# Mutating a nanobody against a Thermodesulfobacteriota GTPase

Our target was a GTPase from Thermodesulfobacteriota.

Target sequence: MFKAILQEIVDQTPGATSIVLMGCDGIAVDSVFRQGTAAEETQAITVEFAAVVKELMHTTQLLSAGALKEVMVKCEQLTIVVEMLSEEYFVALLFDDEANIGKGRYLLRRDAHKLKKELE

Starting nanobody, numbered sequentially along the chain: QVQLQESGGGLVQPGGSLRLSCAASGDIFRIDDMGWYRQAPGHQRELVAVKFSDGDAYYTESVKGRFTISRDNARKMVYLQMNSLKPEDTAVYYCNAEILLRSSRSGDYYDYWGQGTQVTVSS

The two are predicted to dock like this:
């Protein structure tokens, strides 16, 4: 069920290389990698990235800023858009081309409720 | 509760222009995304444009360059300027907003929809 939703998001978003549904504990629930992506390296990095998301959540609590909703990390060779699903889960969409980030943001937000339902 | 009210629809000739407006009112603490969808007879509702709260926007390919979405956060309004209209743009247009209610205990945002406004493009 998750795989189909994740696959559709990647398929509709030119420039996206991978999407990972992840627990904040660093355990991936499911993922889709575009052909030619270094899946093993990406999986290892996403475990480390979950720890970063957890630290951001802690920081927003210290600031009394409310729940973390979205994270965008823009690097020279990679952009990561994170949509929080709950205090326990998030989805990360990774891009090597920034042309369609807006579409990716839209699709993540559209499908967030479907993913939340499946995690319940 | 929350109400979204569209206005500005109508009948227009090909090549013409229309401006749609949508006002959000009610038990609103914060609005995140605002957008426009459309549904033609026999078709599924499709995204036209979304305006993110940070000012970024996304447009479906068929309307890029012809339509412009804008919003006025203070007045809780979203607009769709539609230029160079084509018969294919004929549809009911719906306003959508993701809203955190003032009464919310969970802090969750939910999608709200207007009742729709008809746009008809014909010669």
């Amino acid at each position: 069920m998750f795989k189909a939703i994740l696959q559709e998001i990647v398929d509709q978003t030119p420039g996206a290389t991978s999407i990972v549904l992840m627990g904040c504990d660093g355990i991936a629930v499911d993922s889709v990698f575009r052909q030619g992506t270094a899946a093993e390296e990406t999986q290892a990095i996403t475990v480390e990235f979950a720890a970063v998301v957890k630290e951001l959540m802690h920081t927003t609590q210290l600031l009394s800023a409310g729940a973390l909703k979205e994270v965008m990390v823009k690097c020279e060779q990679l952009t990561i858009v994170v949509e929080m699903l709950s205090e326990e889960y998030f989805v990360a969409l990774l891009f090597d081309d920034e042309a369609n980030i807006g579409k990716g943001r839209y699709l993540l937000r559209r499908d967030a409720h479907k993913l939340k339902k499946e995690l319940e | 509760q929350v109400q979204l009210q569209e206005s500005g629809g109508g009948l227009v000739q090909p090549g013409g222009s229309l401006r749609l407006s949508c006002a959000a009112s009610g038990d609103i603490f914060r609005i995140d995304d605002m957008g426009w969808y459309r549904q033609a007879p026999g078709h599924q509702r499709e995204l036209v444009a979304v305006k993110f709260s940070d000012g970024d926007a996304y447009y479906t390919e068929s309307v890029k360059g012809r339509f412009t979405i804008s919003r006025d956060n203070a007045r809780k309004m979203v607009y769709l300027q539609m230029n160079s209209l084509k018969p294919e743009d004929t549809a009911v247009y719906y306003c959508n907003a993701e809203i955190l209610l003032r009464s919310s205990r969970s802090g969750d945002y939910y999608d709200y929809w207007g009742q729709g406004t008809q746009v008809t493009v014909s010669s």

Every structure and binding outcome here was computed, and none was measured in an experiment.

## D32E, D33Y and D56W

As a variant of the starting nanobody, the candidate with D32E, D33Y and D56W was predicted to be a stronger binder. Consider what it traded away. In the binder's CDR1 loop, D32 had formed salt bridges with target K69 and R109, and D33 with R109. In CDR2, D56 had paired with target R105.

Now the pose shifted. Binder E32 rested against target H113, Y33 against target R110, and W56 across target R105, Y106 and R109. Binder D54 switched its salt bridge from R105 to R109, while E98 and D108 in CDR3 reached target H113 and K117, respectively.

Aromatic rings can lie against arginine as well as tyrosine, which may explain the gain, though we cannot credit any one mutation. This became our working design.

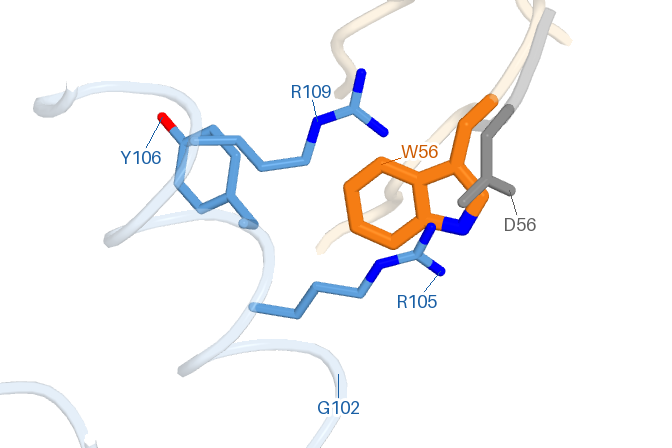
D56W beside target G102, R105, Y106 and R109, with the old binder laid onto the new pose, the old side chain gray, the new one orange and target residues blue. In every panel, a dashed line is a polar contact in that particular model; the description keeps to bonds found in a majority of the models.

## E32D, Y33E and W56D

Relative to the working design, E32D, Y33E and W56D made the predicted interaction much weaker. With all three positions acidic again, the pose moved and the earlier salt bridges to target K69, R105 and R109 returned. Meanwhile, target Y106 lost its packing with binder F52 and its hydrogen bond with the binder's framework residue Y37. Charge pairing apparently could not replace the aromatic contacts, and the working design stayed as it was.

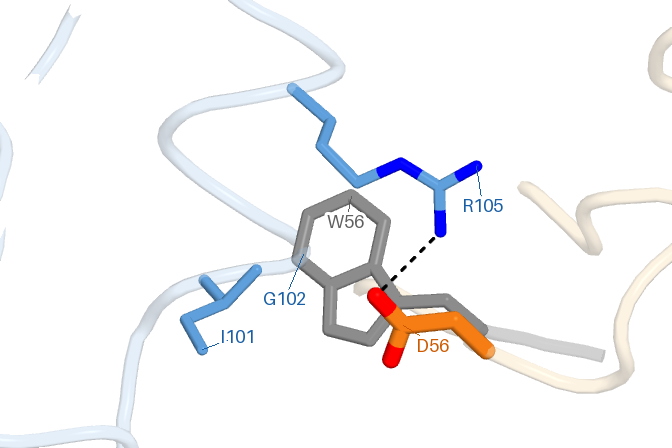
W56D near target I101, G102 and R105, with the old binder laid onto the new pose.

## F52Y and D108E

Following F52Y and D108E, predicted binding was sharply reduced. Binder F52, in CDR2, had sat against target Y106 and R109, and binder D108 against target K117, near the like charge of target E120. An added hydroxyl might fit poorly at position 52, but this candidate had no reliable pose, so that remained a guess.

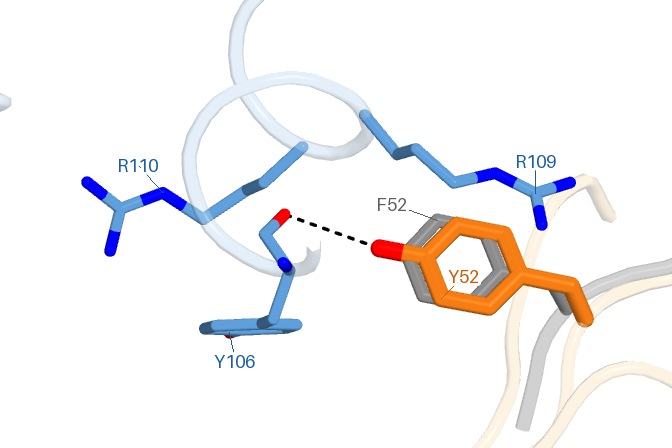
F52Y with target Y106, R109 and R110.

## R30E and S53I

For predicted binding, R30E in CDR1 and S53I in CDR2 were together beneficial. Here the contacts gave us no explanation, because neither position touched the target consistently, before or after. Perhaps replacing a positive charge with a negative one suited a site rich in arginine and lysine, or perhaps isoleucine steadied its loop. Both mutations were carried into the working design.

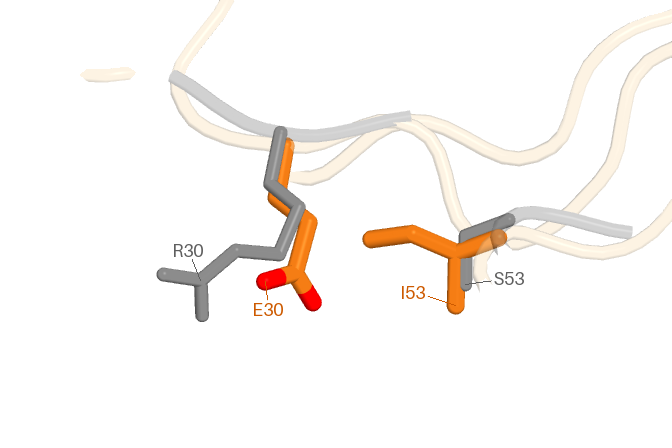
R30E and S53I, with no target residue close enough to draw.

## E32L and D108E

Modelled binding by the candidate with E32L and D108E trailed far behind that of the new working design. Binder E32 had both touched target H113 and hydrogen-bonded to it. Leucine's side chain cannot make that bond, and it only grazed target R109, R110 and H113.

Notice that binder E108 gained a salt bridge with target K117, and binder E98 a hydrogen bond with H113. The loss at position 32 may have outweighed both, although D108E could have carried its own cost. Neither mutation was kept.

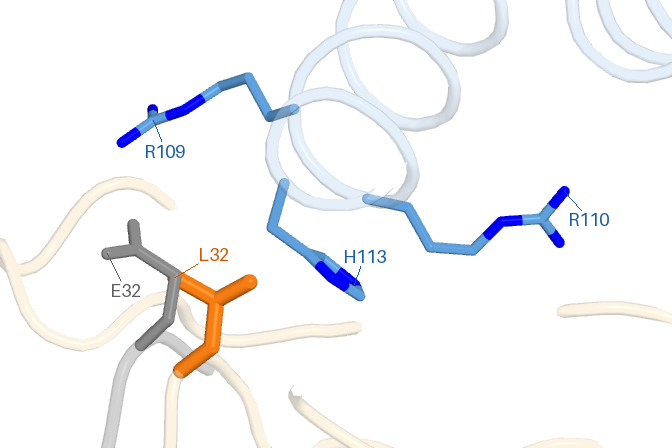
E32L with target R109, R110 and H113.

## Y33N and Y58L

Predicted affinity after Y33N and Y58L stood far below that of the working design. Binder Y33 had leaned on target R110, and Y58, in CDR2, had covered target G102, K103 and Y106. Glycine leaves room for a flat ring to approach a helix, and branched leucine may have matched that surface poorly. However, two rings went at once, and the candidate could not be placed with confidence.

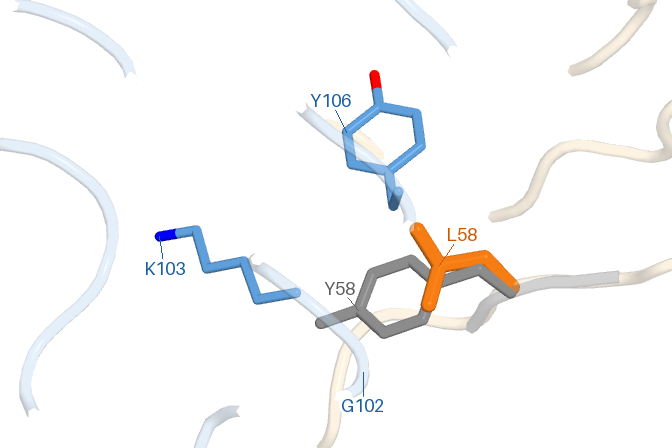
Y58L near target G102, K103 and Y106, with the candidate laid onto the earlier design's pose.

## E32S, W56F and Y58F

The candidate with E32S, W56F and Y58F was predicted to be a much weaker binder than the working design. Binder S32 lost the hydrogen bond to target H113 and scarcely reached it. Binder F56 kept target R105 and Y106 and picked up G102, but let go of R109. Binder F58 retained all the tyrosine's partners. That pointed toward the shorter reach at positions 32 and 56, without clearing the missing hydroxyl at 58.

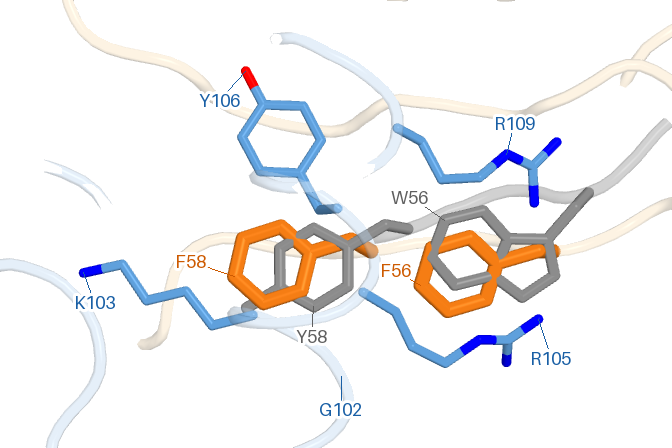
W56F and Y58F with target G102, K103, R105, Y106 and R109.

## D54S and Y58N

Relative to the working design, D54S and Y58N made the computed interaction far weaker. Binder D54 had been in a mixed position, paired with target R109 but close to negatively charged target E70. Serine would remove the attraction along with the repulsion, while Y58N took away the ring over target G102, K103 and Y106. No dependable pose emerged to tell us which mattered more.

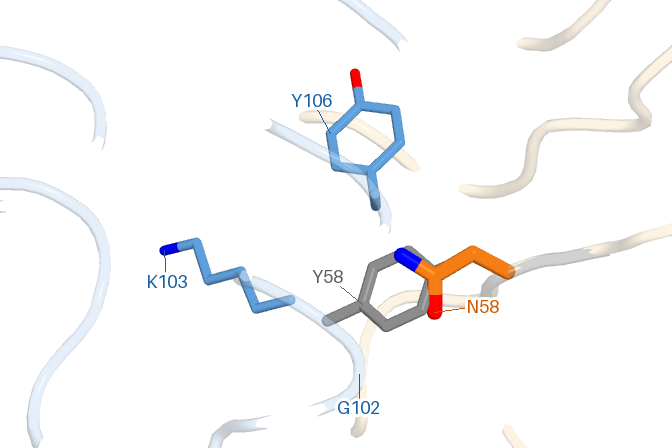
Y58N near target G102, K103 and Y106, with the candidate laid onto the earlier design's pose.

## F52D and Y110S

Following F52D and Y110S, expected binding was greatly reduced, and the pose was uncertain. You might think an aspartate would suit target R109, but it could hardly reproduce the broad contact of binder F52 with both R109 and Y106. Binder Y110, in CDR3, had only brushed target K117, though it may also have supported its own loop.

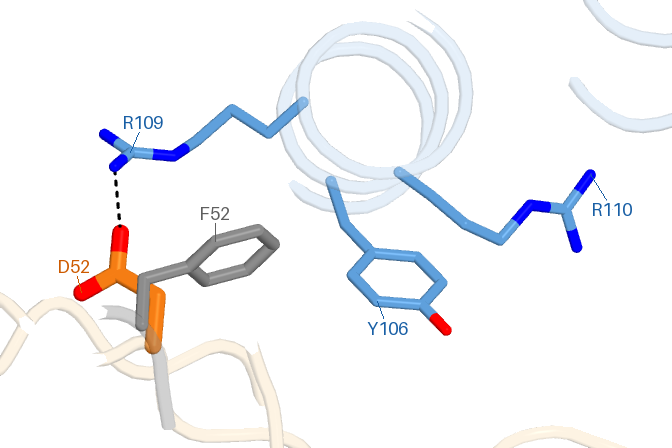
F52D with target Y106, R109 and R110.

## Y33A, F52P and Y109W

For predicted binding, Y33A, F52P and Y109W were highly detrimental. The first two removed the rings that had met target R110, Y106 and R109, and proline may also have strained the CDR2 backbone. The third enlarged binder Y109, a CDR3 residue that had lain against target H113. Without a trustworthy pose, we could not tell whether tryptophan fitted there.

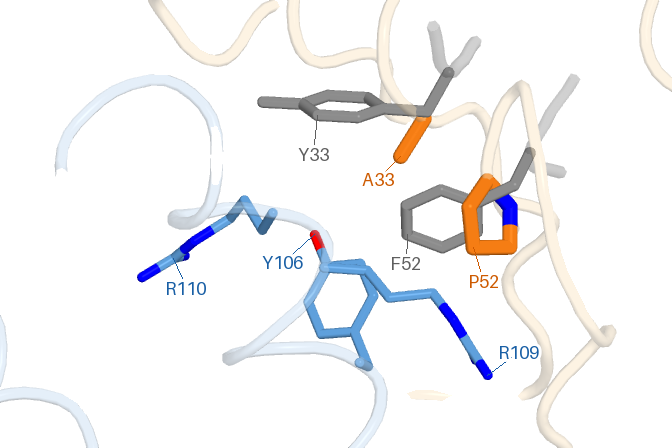
F52P and Y33A with target Y106, R109 and R110.

## V50W, D54Y and Y58I

Computed binding with V50W, D54Y and Y58I fell far short of the working design's, and no convincing pose was found. So extra rings were no general recipe. Binder V50 already touched target Y106, and tryptophan may have crowded that spot. At the same time, the binder gave up the charge at 54 that had paired with target R109, along with the ring at 58.

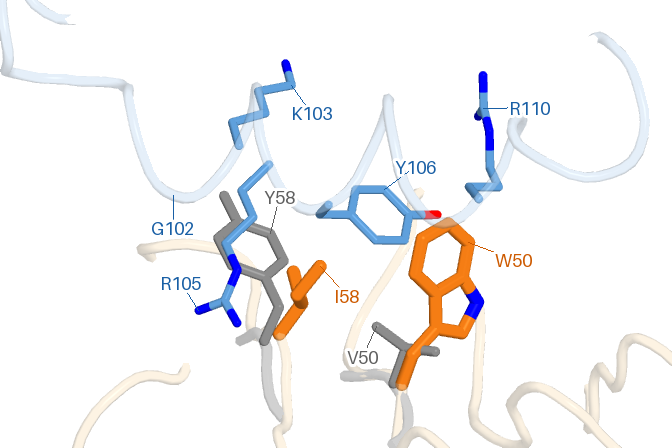
Y58I and V50W near target G102, K103, R105, Y106 and R110, with the candidate laid onto the earlier design's pose.

## Y58L and Y110S

After Y58L and Y110S, predicted affinity lay far below that of the working design, with the binder's placement unresolved. We had met both mutations with other partners. This time binder Y33 and F52 were intact, and that was not enough. Losing the ring at 58 seemed the likelier cause, since binder Y110 had made so little contact, but the two were not separated.

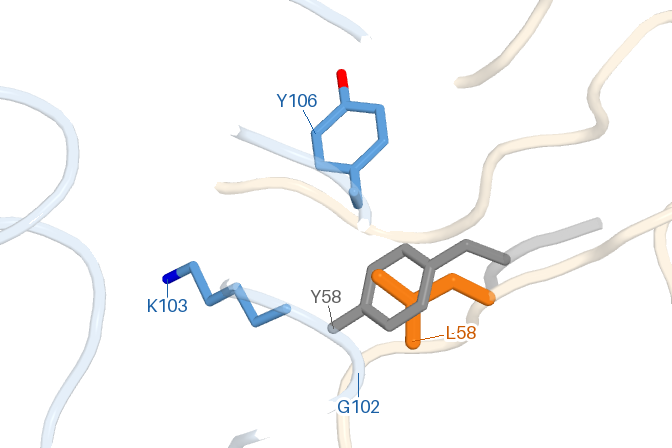
Y58L with target G102, K103 and Y106.

## W56I and Y109T

As a variant of the working design, the candidate with W56I and Y109T was a much weaker predicted binder. Smaller, branched side chains replaced the tryptophan spanning target R105, Y106 and R109 and the tyrosine beside target H113. Hydrophobic character alone may have been insufficient at position 56, although the paired mutation and a doubtful pose limited that inference.

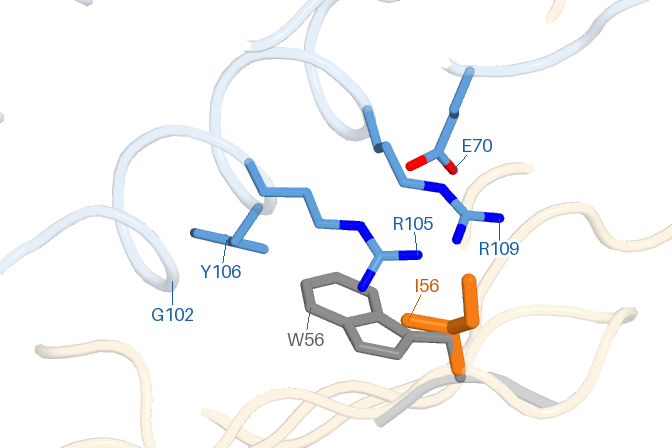
W56I near target E70, G102, R105, Y106 and R109, with the candidate laid onto the earlier design's pose.

## D54G, Y58F and Y109T

Together, D54G, Y58F and Y109T made the modelled interaction much weaker than the working design's, leaving no credible pose. Recall that phenylalanine at binder position 58 had preserved the local contacts earlier, albeit in another poor candidate. The trouble here might therefore have included losing the acid facing target R109 or the ring facing target H113.

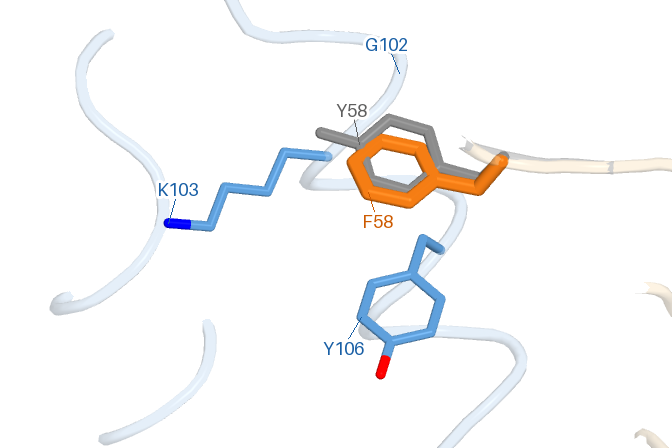
Y58F near target G102, K103 and Y106, with the candidate laid onto the earlier design's pose.

## Y33A and Y58E

Following Y33A and Y58E, predicted binding dropped steeply. In principle, glutamate at binder position 58 could pair with target K103, but it offered no flat face for target G102 and Y106. Alanine likewise left little to meet target R110. Lost packing was a plausible explanation, though the pose was too uncertain to confirm it.

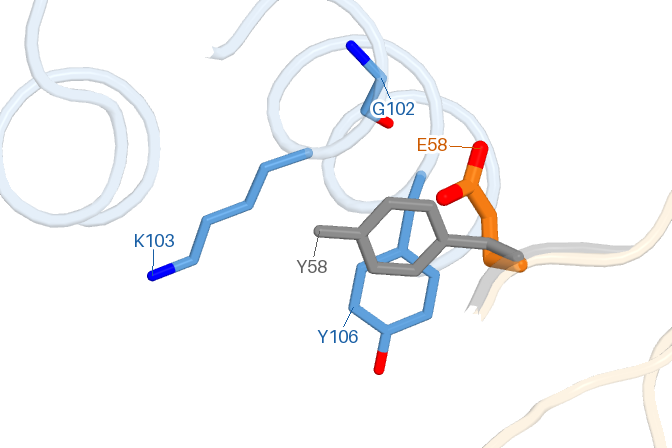
Y58E near target G102, K103 and Y106, with the candidate laid onto the earlier design's pose.

## Y33D, V50Y and Y109S

For modelled binding, Y33D, V50Y and Y109S were strongly detrimental. Binder Y50 still met target Y106, but D33 and S109 made no lasting contact where the tyrosines had engaged target R110 and H113. Binder E32 also lost its packing against H113, and binder D108 its packing against target K117. It looked as though the CDR1 and CDR3 side of the interface had loosened.

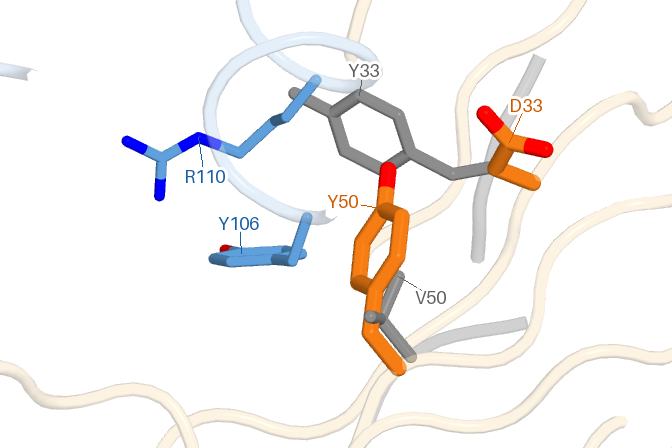
V50Y and Y33D with target Y106 and R110.

## R30E, D32E, D33Y, S53I and D56W

The best design overall was the fourth candidate, which carried these five mutations. Its predicted binding was far better than the starting nanobody's, with moderate confidence in the modelled interface.

Final sequence: QVQLQESGGGLVQPGGSLRLSCAASGDIFEIEYMGWYRQAPGHQRELVAVKFIDGWAYYTESVKGRFTISRDNARKMVYLQMNSLKPEDTAVYYCNAEILLRSSRSGDYYDYWGQGTQVTVSS

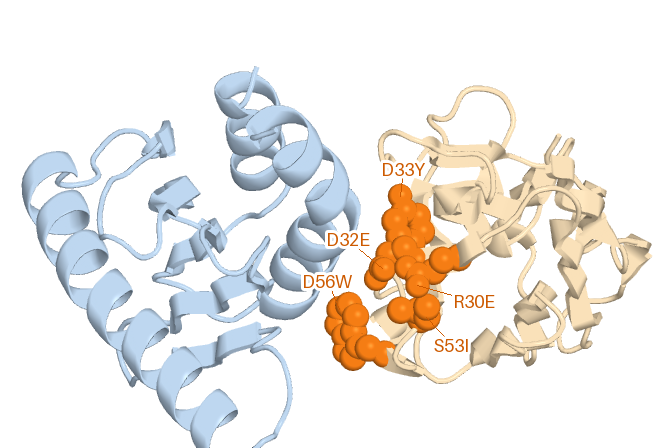
The whole final complex, with the target pale blue, the binder pale orange and side chains that differ from the start as orange spheres.

So what did this target want? Although the site was rich in positive charge, the predictions favored aromatic packing at its centre. Binder F52, W56 and Y58 covered the helical surface from target G102 to R109, and binder Y33 met target R110. Target Y106 was the hub, also touched by binder L47 and V50 and hydrogen-bonded by Y37.

Around that centre, the favored design placed acids: binder E32 hydrogen-bonded to target H113, D54 paired with target R109, and D111 with target K114. Binder E98 and Y109 also lay against H113, and D108 against target K117. Binder E30 and I53 helped as a pair, without steady contact.

The predictions argued against trading the interface rings for acids or smaller side chains, against losing the hydrogen bond at position 32, and against assuming that a bulkier residue at 50 or another salt bridge would help. Because mutations always came in groups, these were preferences for combinations, and each residue's share remained an inference.